Improving a Minibinder Against a Bacterial Peptidase C-Terminal Domain Protein

The target is a protein from an Acidobacteriota bacterium that contains an archaeal/bacterial peptidase C-terminal domain.

Target sequence: MRRLTLPLAGLLCALGAAACGSSLLSQIPTAPSSSPKTDTFAGQLTTNGGTSFSFTTVASGPVKATLTDVGGGVAIGFSLGTWDGTTCHLVMANDAAVAGAVLSGTASSAGTYCVRVYDPSPSTVTDAVSYSVNVEYPGPKT

Starting binder, 93 residues: QPPFGYSEEVIEYFDARDERFERLFRRFLRRSALDERERLAFAMLFFVAQARGGENIDGIRIYLPDGREYSPKDNRRIKRLIQEFMRELEAAQ

The binder grips the target in two places. Its first strand, Ile60 to Tyr63, runs alongside target Leu90 to Asp95. Its N-terminal loop lies against target Gly105 to Ser108 and sets Phe4 among hydrophobic side chains. All structures and binding outcomes here are computational estimates, and none has been measured.

Each trial edits the best design so far, called the incumbent. Residues belong to the binder unless identified as the target's.

1. The first trial changes Glu9 to Thr and Ile62 to Glu. Glu9, in the first helix, has no steady target contact, while Ile62 packs on target Met92. With these edits in place, predicted binding falls sharply, and no reliable pose emerges. Putting a charge against a nonpolar methionine is the likelier cause, although the edits are not tested separately.

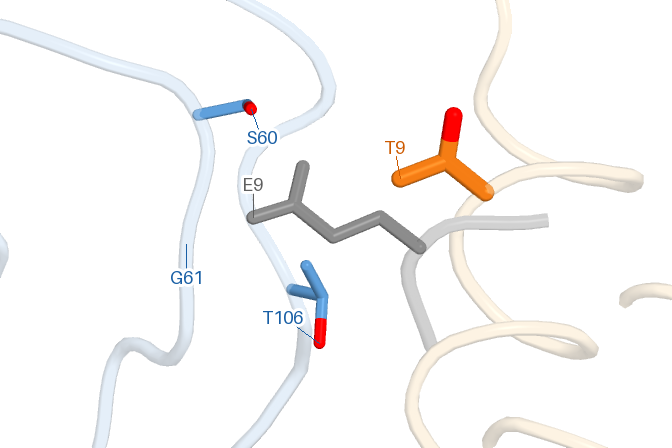
Glu9 to Thr near target Ser60, Gly61 and Thr106, with the old side chain gray, the new one orange and the target's residues blue. Here and below, any dashes link polar atoms that lie close in one sampled model; the text counts only contacts that most of the models share.

2. This trial combines Glu19 to Asp, Arg52 to His and Ile60 to Pro. Glu19 has no steady contact, loop residue Arg52 grazes target Asn94 and Val102, and Ile60 packs on target Asn94 and Leu103. The variant's affinity is estimated to be lower than the incumbent's, and its placement is uncertain. Proline lacks an amide hydrogen and restricts the backbone, so it may distort the binding strand.

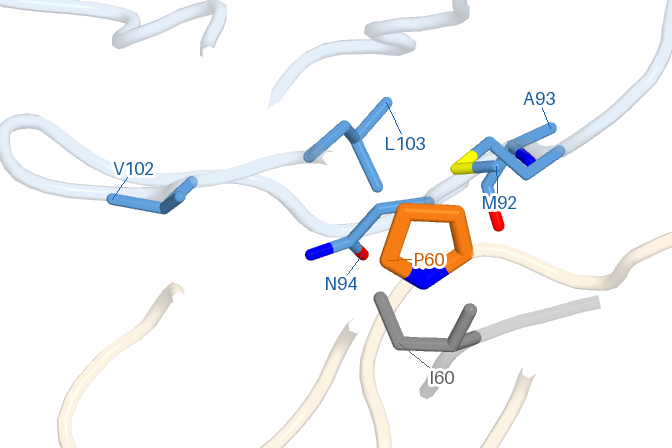
Ile60 to Pro beside target Met92, Ala93, Asn94, Val102 and Leu103.

3. Glu9 to Asp and Glu12 to Asp shorten two helix side chains, neither in steady contact with the target. In the prediction, the binder performs like the incumbent, which stays. Neither aspartate makes a steady contact, and a shift in pose brings Ala51 onto target Val102 while taking Ile60 off target Leu103. Conservative changes outside the contact surface appear to matter little.

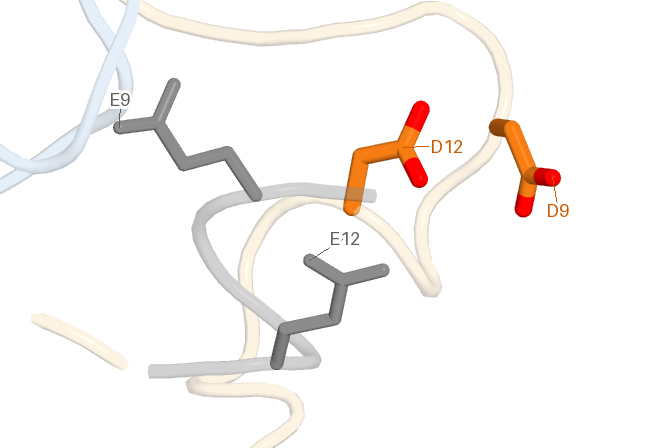
Glu9 to Asp and Glu12 to Asp, with no target residue close enough to be drawn.

4. The edits are Gly59 to Ser and Ile62 to Leu. Gly59, just before the strand, only brushes target Ala93 to Asp95, and Ile62 rests on target Met92. The computed result is a gain in binding, and the variant becomes the incumbent. Ser59 hydrogen-bonds to target Asn94, pairs its backbone with target Asp95 and packs on target Ala96, while Leu62 keeps the methionine contact. Ala51 and Arg52 settle on target Val102 and Ala101, and Ile60 leaves target Leu103. Extending the strand pairing plausibly helps, though either edit could contribute.

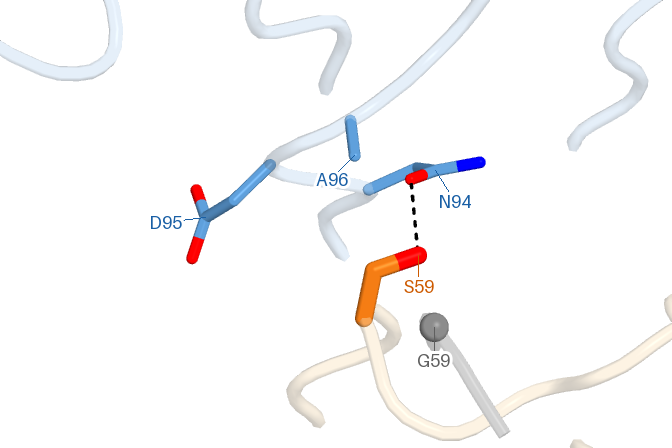
Gly59 to Ser beside target Asn94, Asp95 and Ala96.

5. Next come Phe14 to His and Leu62 to Trp. Phe14, in the first helix, has no steady contact, and Leu62 packs on target Met92. Modelled binding drops steeply, leaving no dependable pose. Tryptophan may be too bulky for a place that accommodates isoleucine and leucine, or the more polar histidine may disturb the binder's own packing.

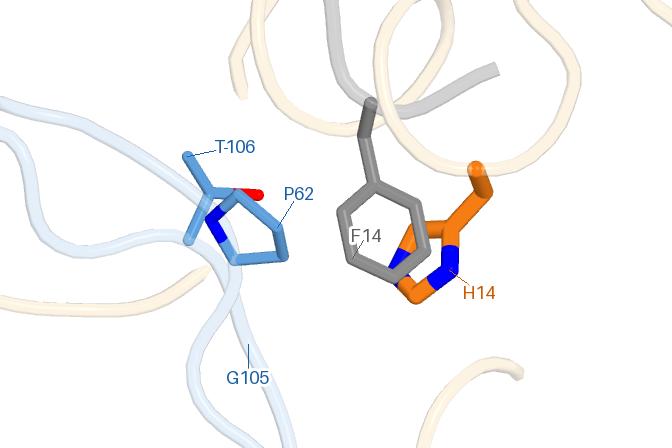
Phe14 to His near target Pro62, Gly105 and Thr106.

6. This trial pairs Met44 to Arg with Arg61 to Lys. Met44, in the third helix, lightly touches target Val91 and Met92. Arg61 bonds through its backbone to target Ala93 and forms a salt bridge with target Asp95. Affinity is estimated to be far below the incumbent's, with no settled pose. Lysine keeps the charge but lacks arginine's reach and forked hydrogen-bonding group, while Arg44 brings a charge to a nonpolar patch. Either could be responsible.

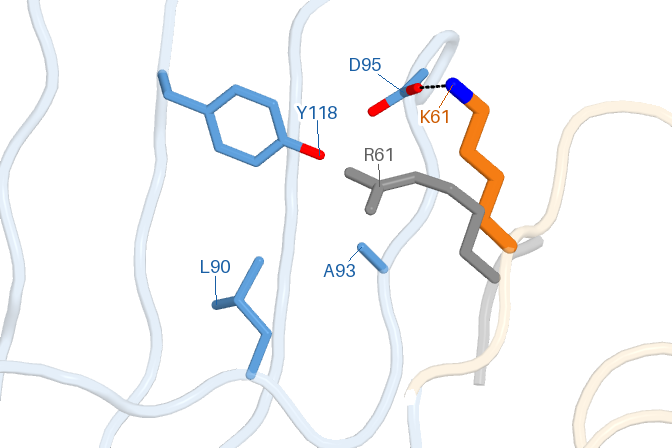
Arg61 to Lys with target Leu90, Ala93, Asp95 and Tyr118.

7. The edits are Phe14 to Leu and Tyr63 to His. Phe14 has no steady contact, whereas Tyr63 packs on target Leu90 and Val91 and bonds to the latter's backbone. The binder is predicted to perform like the incumbent, so neither edit is kept. His63 preserves the tyrosine's contacts, suggesting that a smaller ring suffices, and Leu14 reaches target Leu8. The N-terminal segment gains contacts as Ala51 and Arg52 lose theirs, which may even out.

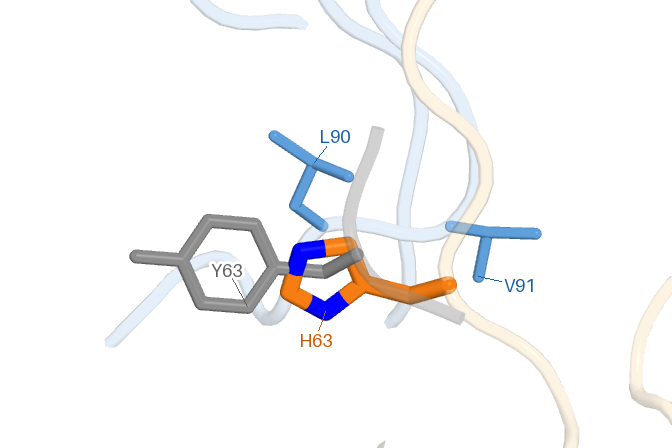
Tyr63 to His against target Leu90 and Val91.

8. This trial makes Gly5 to Ala, Arg61 to Lys and Tyr63 to Arg. Gly5 now only grazes target Thr106, Arg61 holds target Ala93 and Asp95, and Tyr63 lies on target Leu90 and Val91. The computed result is a large loss of binding, without a trustworthy pose. The recurrence of Lys61 casts suspicion on it, but replacing a ring with a charged chain on a hydrophobic surface could also be costly.

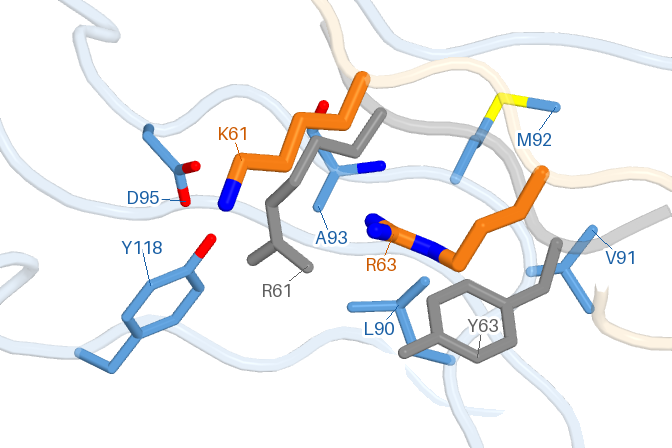
Tyr63 to Arg and Arg61 to Lys along target Leu90 to Ala93, with target Asp95 and Tyr118.

9. Phe14 to Asn alters a position without steady contact, and Arg61 to Leu replaces the partner of target Asp95. With both in place, predicted binding falls sharply and the binder finds no clear position. Leucine cannot form the salt bridge, which is a likely reason, although Asn14 may also weaken the helix.

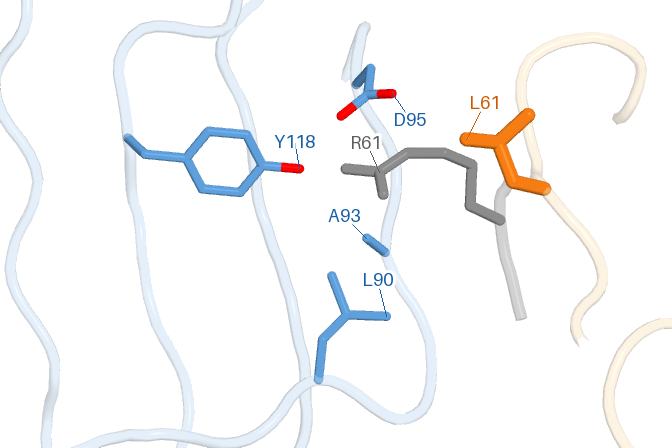
Arg61 to Leu with target Leu90, Ala93, Asp95 and Tyr118.

10. The edits are Gly5 to Asp, Leu34 to Phe and Glu90 to Ala. Gly5 brushes target Thr106, and the other two, in a loop and the last helix, have no steady contact. Affinity is estimated to be higher than the incumbent's, and all three edits carry forward. Asp5 makes a backbone hydrogen bond with target Thr106, while Phe34 and Ala90 stay off the interface. Tyr6 now packs on target Ser104 and Gly105 and bonds to the serine's backbone, though Phe4 loses target Gly81. A better seated loop may explain the gain, but no edit can be credited alone.

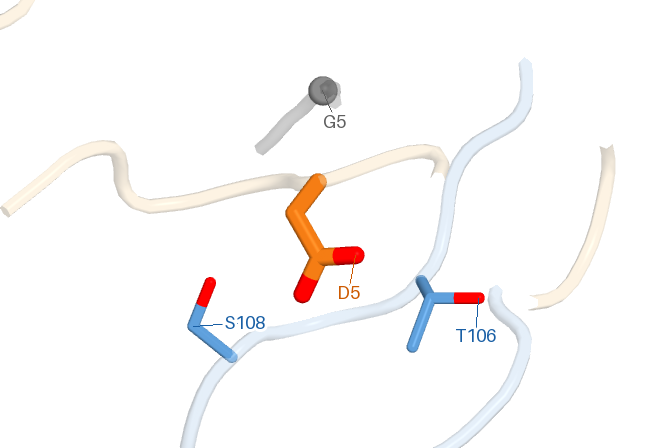
Gly5 to Asp beside target Thr106 and Ser108.

11. This trial makes Glu9 to Tyr and Val48 to Thr. In the incumbent, Glu9 now hydrogen-bonds to the side chain and backbone of target Thr106, and Val48, in the third helix, grazes target Met92, Val102 and Leu103. The binder is predicted to underperform the incumbent by a wide margin. Thr48 packs on target Leu103. Tyr9 gives up the hydrogen bonds and lies on target Ser104 and Gly105, which Tyr6 vacates, so the new ring may be displacing a useful neighbor.

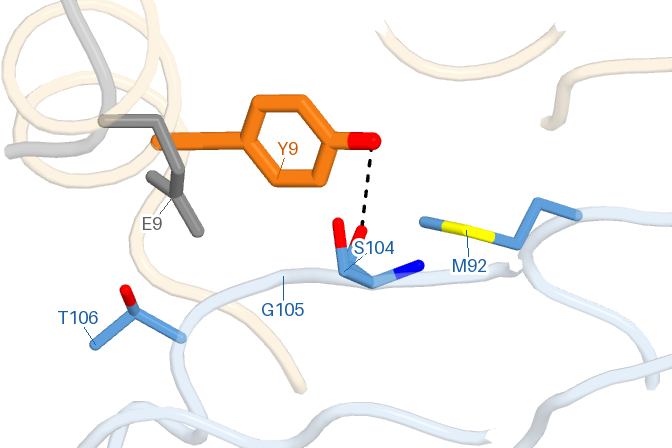
Glu9 to Tyr near target Met92, Ser104, Gly105 and Thr106.

12. The edits are Asp5 to His and Arg61 to Phe. Asp5 bonds to the backbone of target Thr106. Arg61 engages target Ala93 and Asp95 and now also hydrogen-bonds to target Tyr118. The modelled result is a heavy loss of binding, with no reliable pose. A phenyl ring can replace neither of arginine's polar side-chain interactions, though His5 may share the blame.

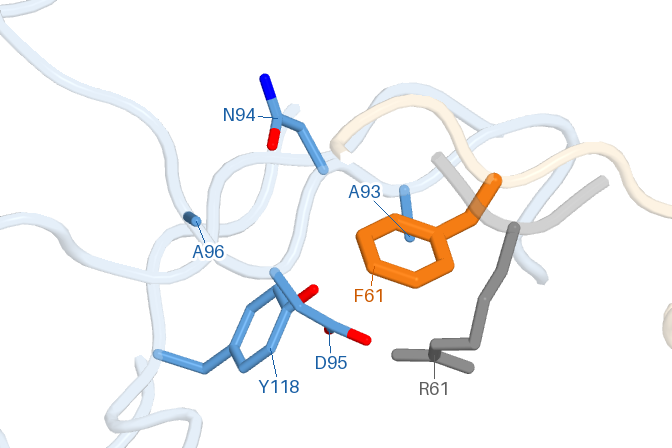
Arg61 to Phe with target Ala93 to Ala96 and Tyr118.

13. Glu36 to Leu changes a third-helix residue with no steady contact, and Arg61 to Val changes the link to target Asp95 and Tyr118. Predicted binding again falls steeply, and the pose is unresolved. Valine suits strands, so the loss probably reflects the missing arginine side chain more than a disrupted backbone.

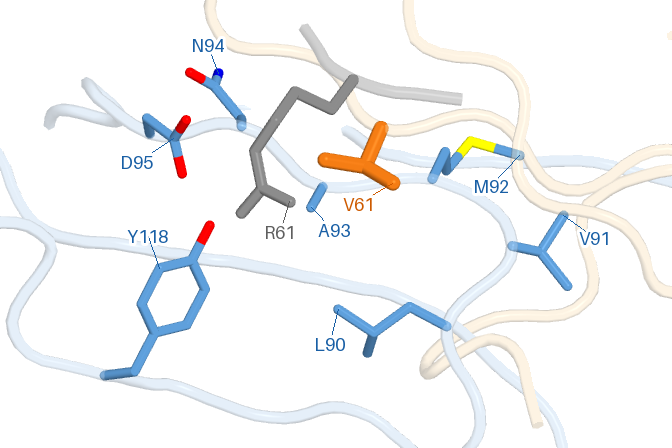
Arg61 to Val with target Leu90 to Asp95 and Tyr118.

14. This trial combines Phe4 to Tyr, Glu9 to His and Asn56 to Trp. Phe4 nestles among target Val63, Leu80, Val91, Ala107 and Tyr113, Glu9 bonds to target Thr106, and loop residue Asn56 skims target Ala96. Affinity is estimated to be much lower than the incumbent's. The binder adopts a different pose, in which Tyr4 and Trp56 have no steady contact and His9 only grazes target Thr106 and Ser108. The hydrophobic pocket may reject tyrosine's hydroxyl, although the other edits cloud that inference.

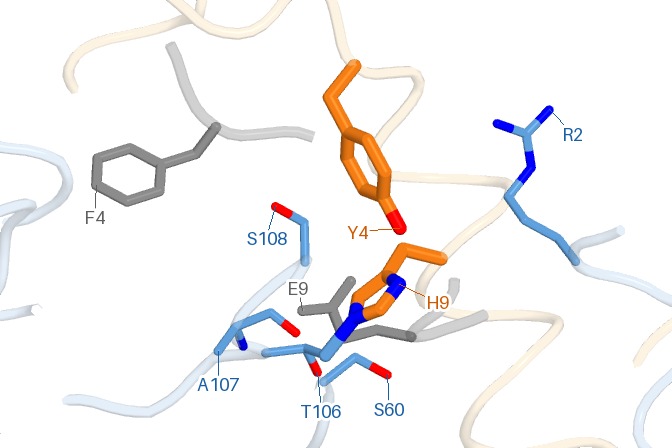
Phe4 to Tyr and Glu9 to His, with target Arg2, Ser60 and Thr106 to Ser108.

15. The edits are Ala51 to Ser and Ile60 to Met. Loop residue Ala51 packs on target Val102, and Ile60 on target Asn94. In the prediction, the binder outperforms the incumbent and replaces it. Ser51 keeps the valine contact, Met60 spreads over target Met92, Ala93, Asn94 and Leu103, and Arg61 adds packing on target Ala93. The longer, flexible methionine seems to fill this surface better, though its effect is not separated from the serine's.

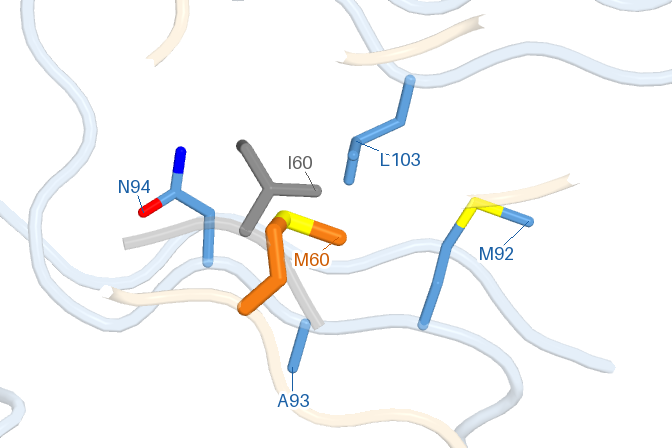
Ile60 to Met against target Met92, Ala93, Asn94 and Leu103.

16. This trial pairs Arg52 to Asn with Tyr63 to Trp. Arg52 currently has no steady contact, and Tyr63 sits on target Leu90 and Val91. The computed result is a loss of binding relative to the incumbent. Asn52 gains packing and a hydrogen bond at target Val102, and Trp63 extends to target Met92 and Ala93. However, Arg61 loses its packing on target Ala93 and its bond to target Tyr118. The larger ring may crowd the arginine, offsetting the added contacts.

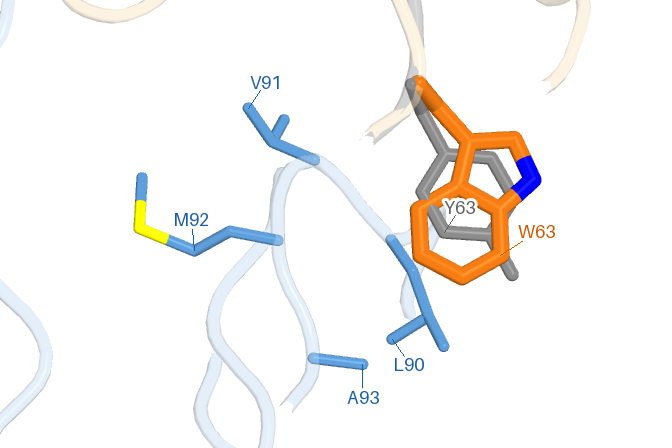
Tyr63 to Trp over target Leu90, Val91, Met92 and Ala93.

17. The edits are Glu9 to Tyr, Val48 to Thr and Tyr63 to Trp. Glu9 bonds to target Thr106, Val48 grazes target Val102 and Leu103, and Tyr63 packs on target Leu90 and Val91. With these in place, predicted binding falls. Tyr9 only brushes target Thr106, Thr48 remains peripheral, and Tyr6 leaves target Ser104. Trp63 again reaches target Ala93 as Arg61 loses its packing there. Both disturbances echo earlier trials, suggesting that the added rings compete with their neighbors.

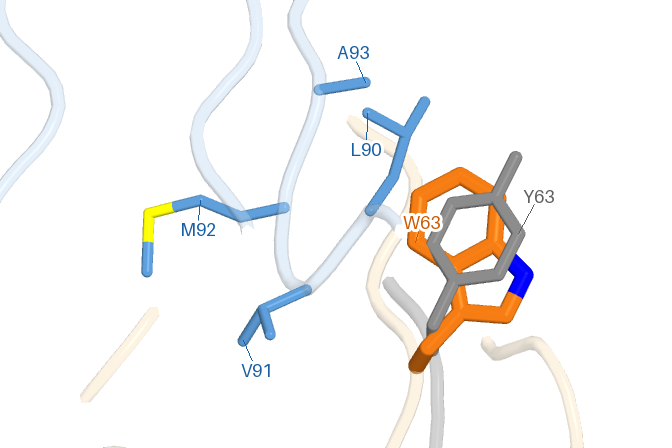
Tyr63 to Trp with target Leu90 to Ala93.

The best design is the one from trial 15, predicted to bind far better than the start and to form a well-defined interface. It carries Gly5 to Asp, Leu34 to Phe, Ala51 to Ser, Gly59 to Ser, Ile60 to Met, Ile62 to Leu and Glu90 to Ala.

Final sequence: QPPFDYSEEVIEYFDARDERFERLFRRFLRRSAFDERERLAFAMLFFVAQSRGGENIDSMRLYLPDGREYSPKDNRRIKRLIQEFMRELAAAQ

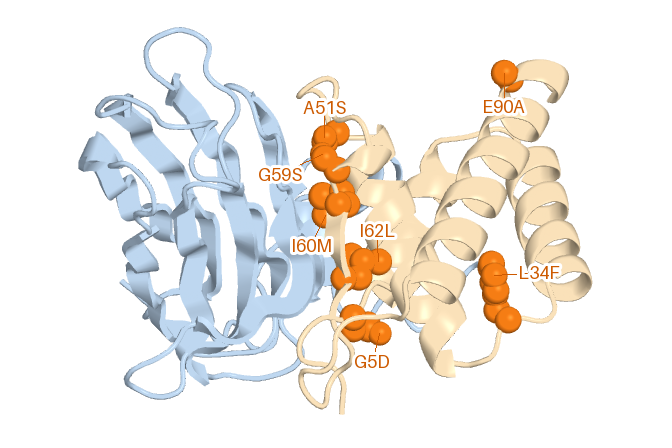
The final complex, with the target pale blue, the binder pale orange and the side chains that differ from the start as orange spheres.

The predictions favor a binder that pairs its backbone with target Val91, Ala93 and Asp95. Along that stretch they favor a small hydrogen-bonding serine at 59, a flexible hydrophobic methionine at 60, arginine at 61 for target Asp95 and Tyr118, a medium aliphatic side chain at 62 for target Met92, and tyrosine or histidine at 63 for target Leu90 and Val91.

At the N-terminus, they favor Phe4 in the hydrophobic pocket, with Pro2 and Pro3 bonded to target Ser108, Asp5 and Glu9 to target Thr106, and Tyr6 on target Ser104 and Gly105. Asp15 and Glu22 also form salt bridges with target Arg2 in the final model, but their value is untested.

The predictions disfavor every variant that replaces Arg61, as well as those with tyrosine at 4, an aromatic ring at 9, proline at 60, glutamate or tryptophan at 62, and arginine or tryptophan at 63. Because edits always come in groups, these preferences are inferences, with the firmest support for keeping Arg61.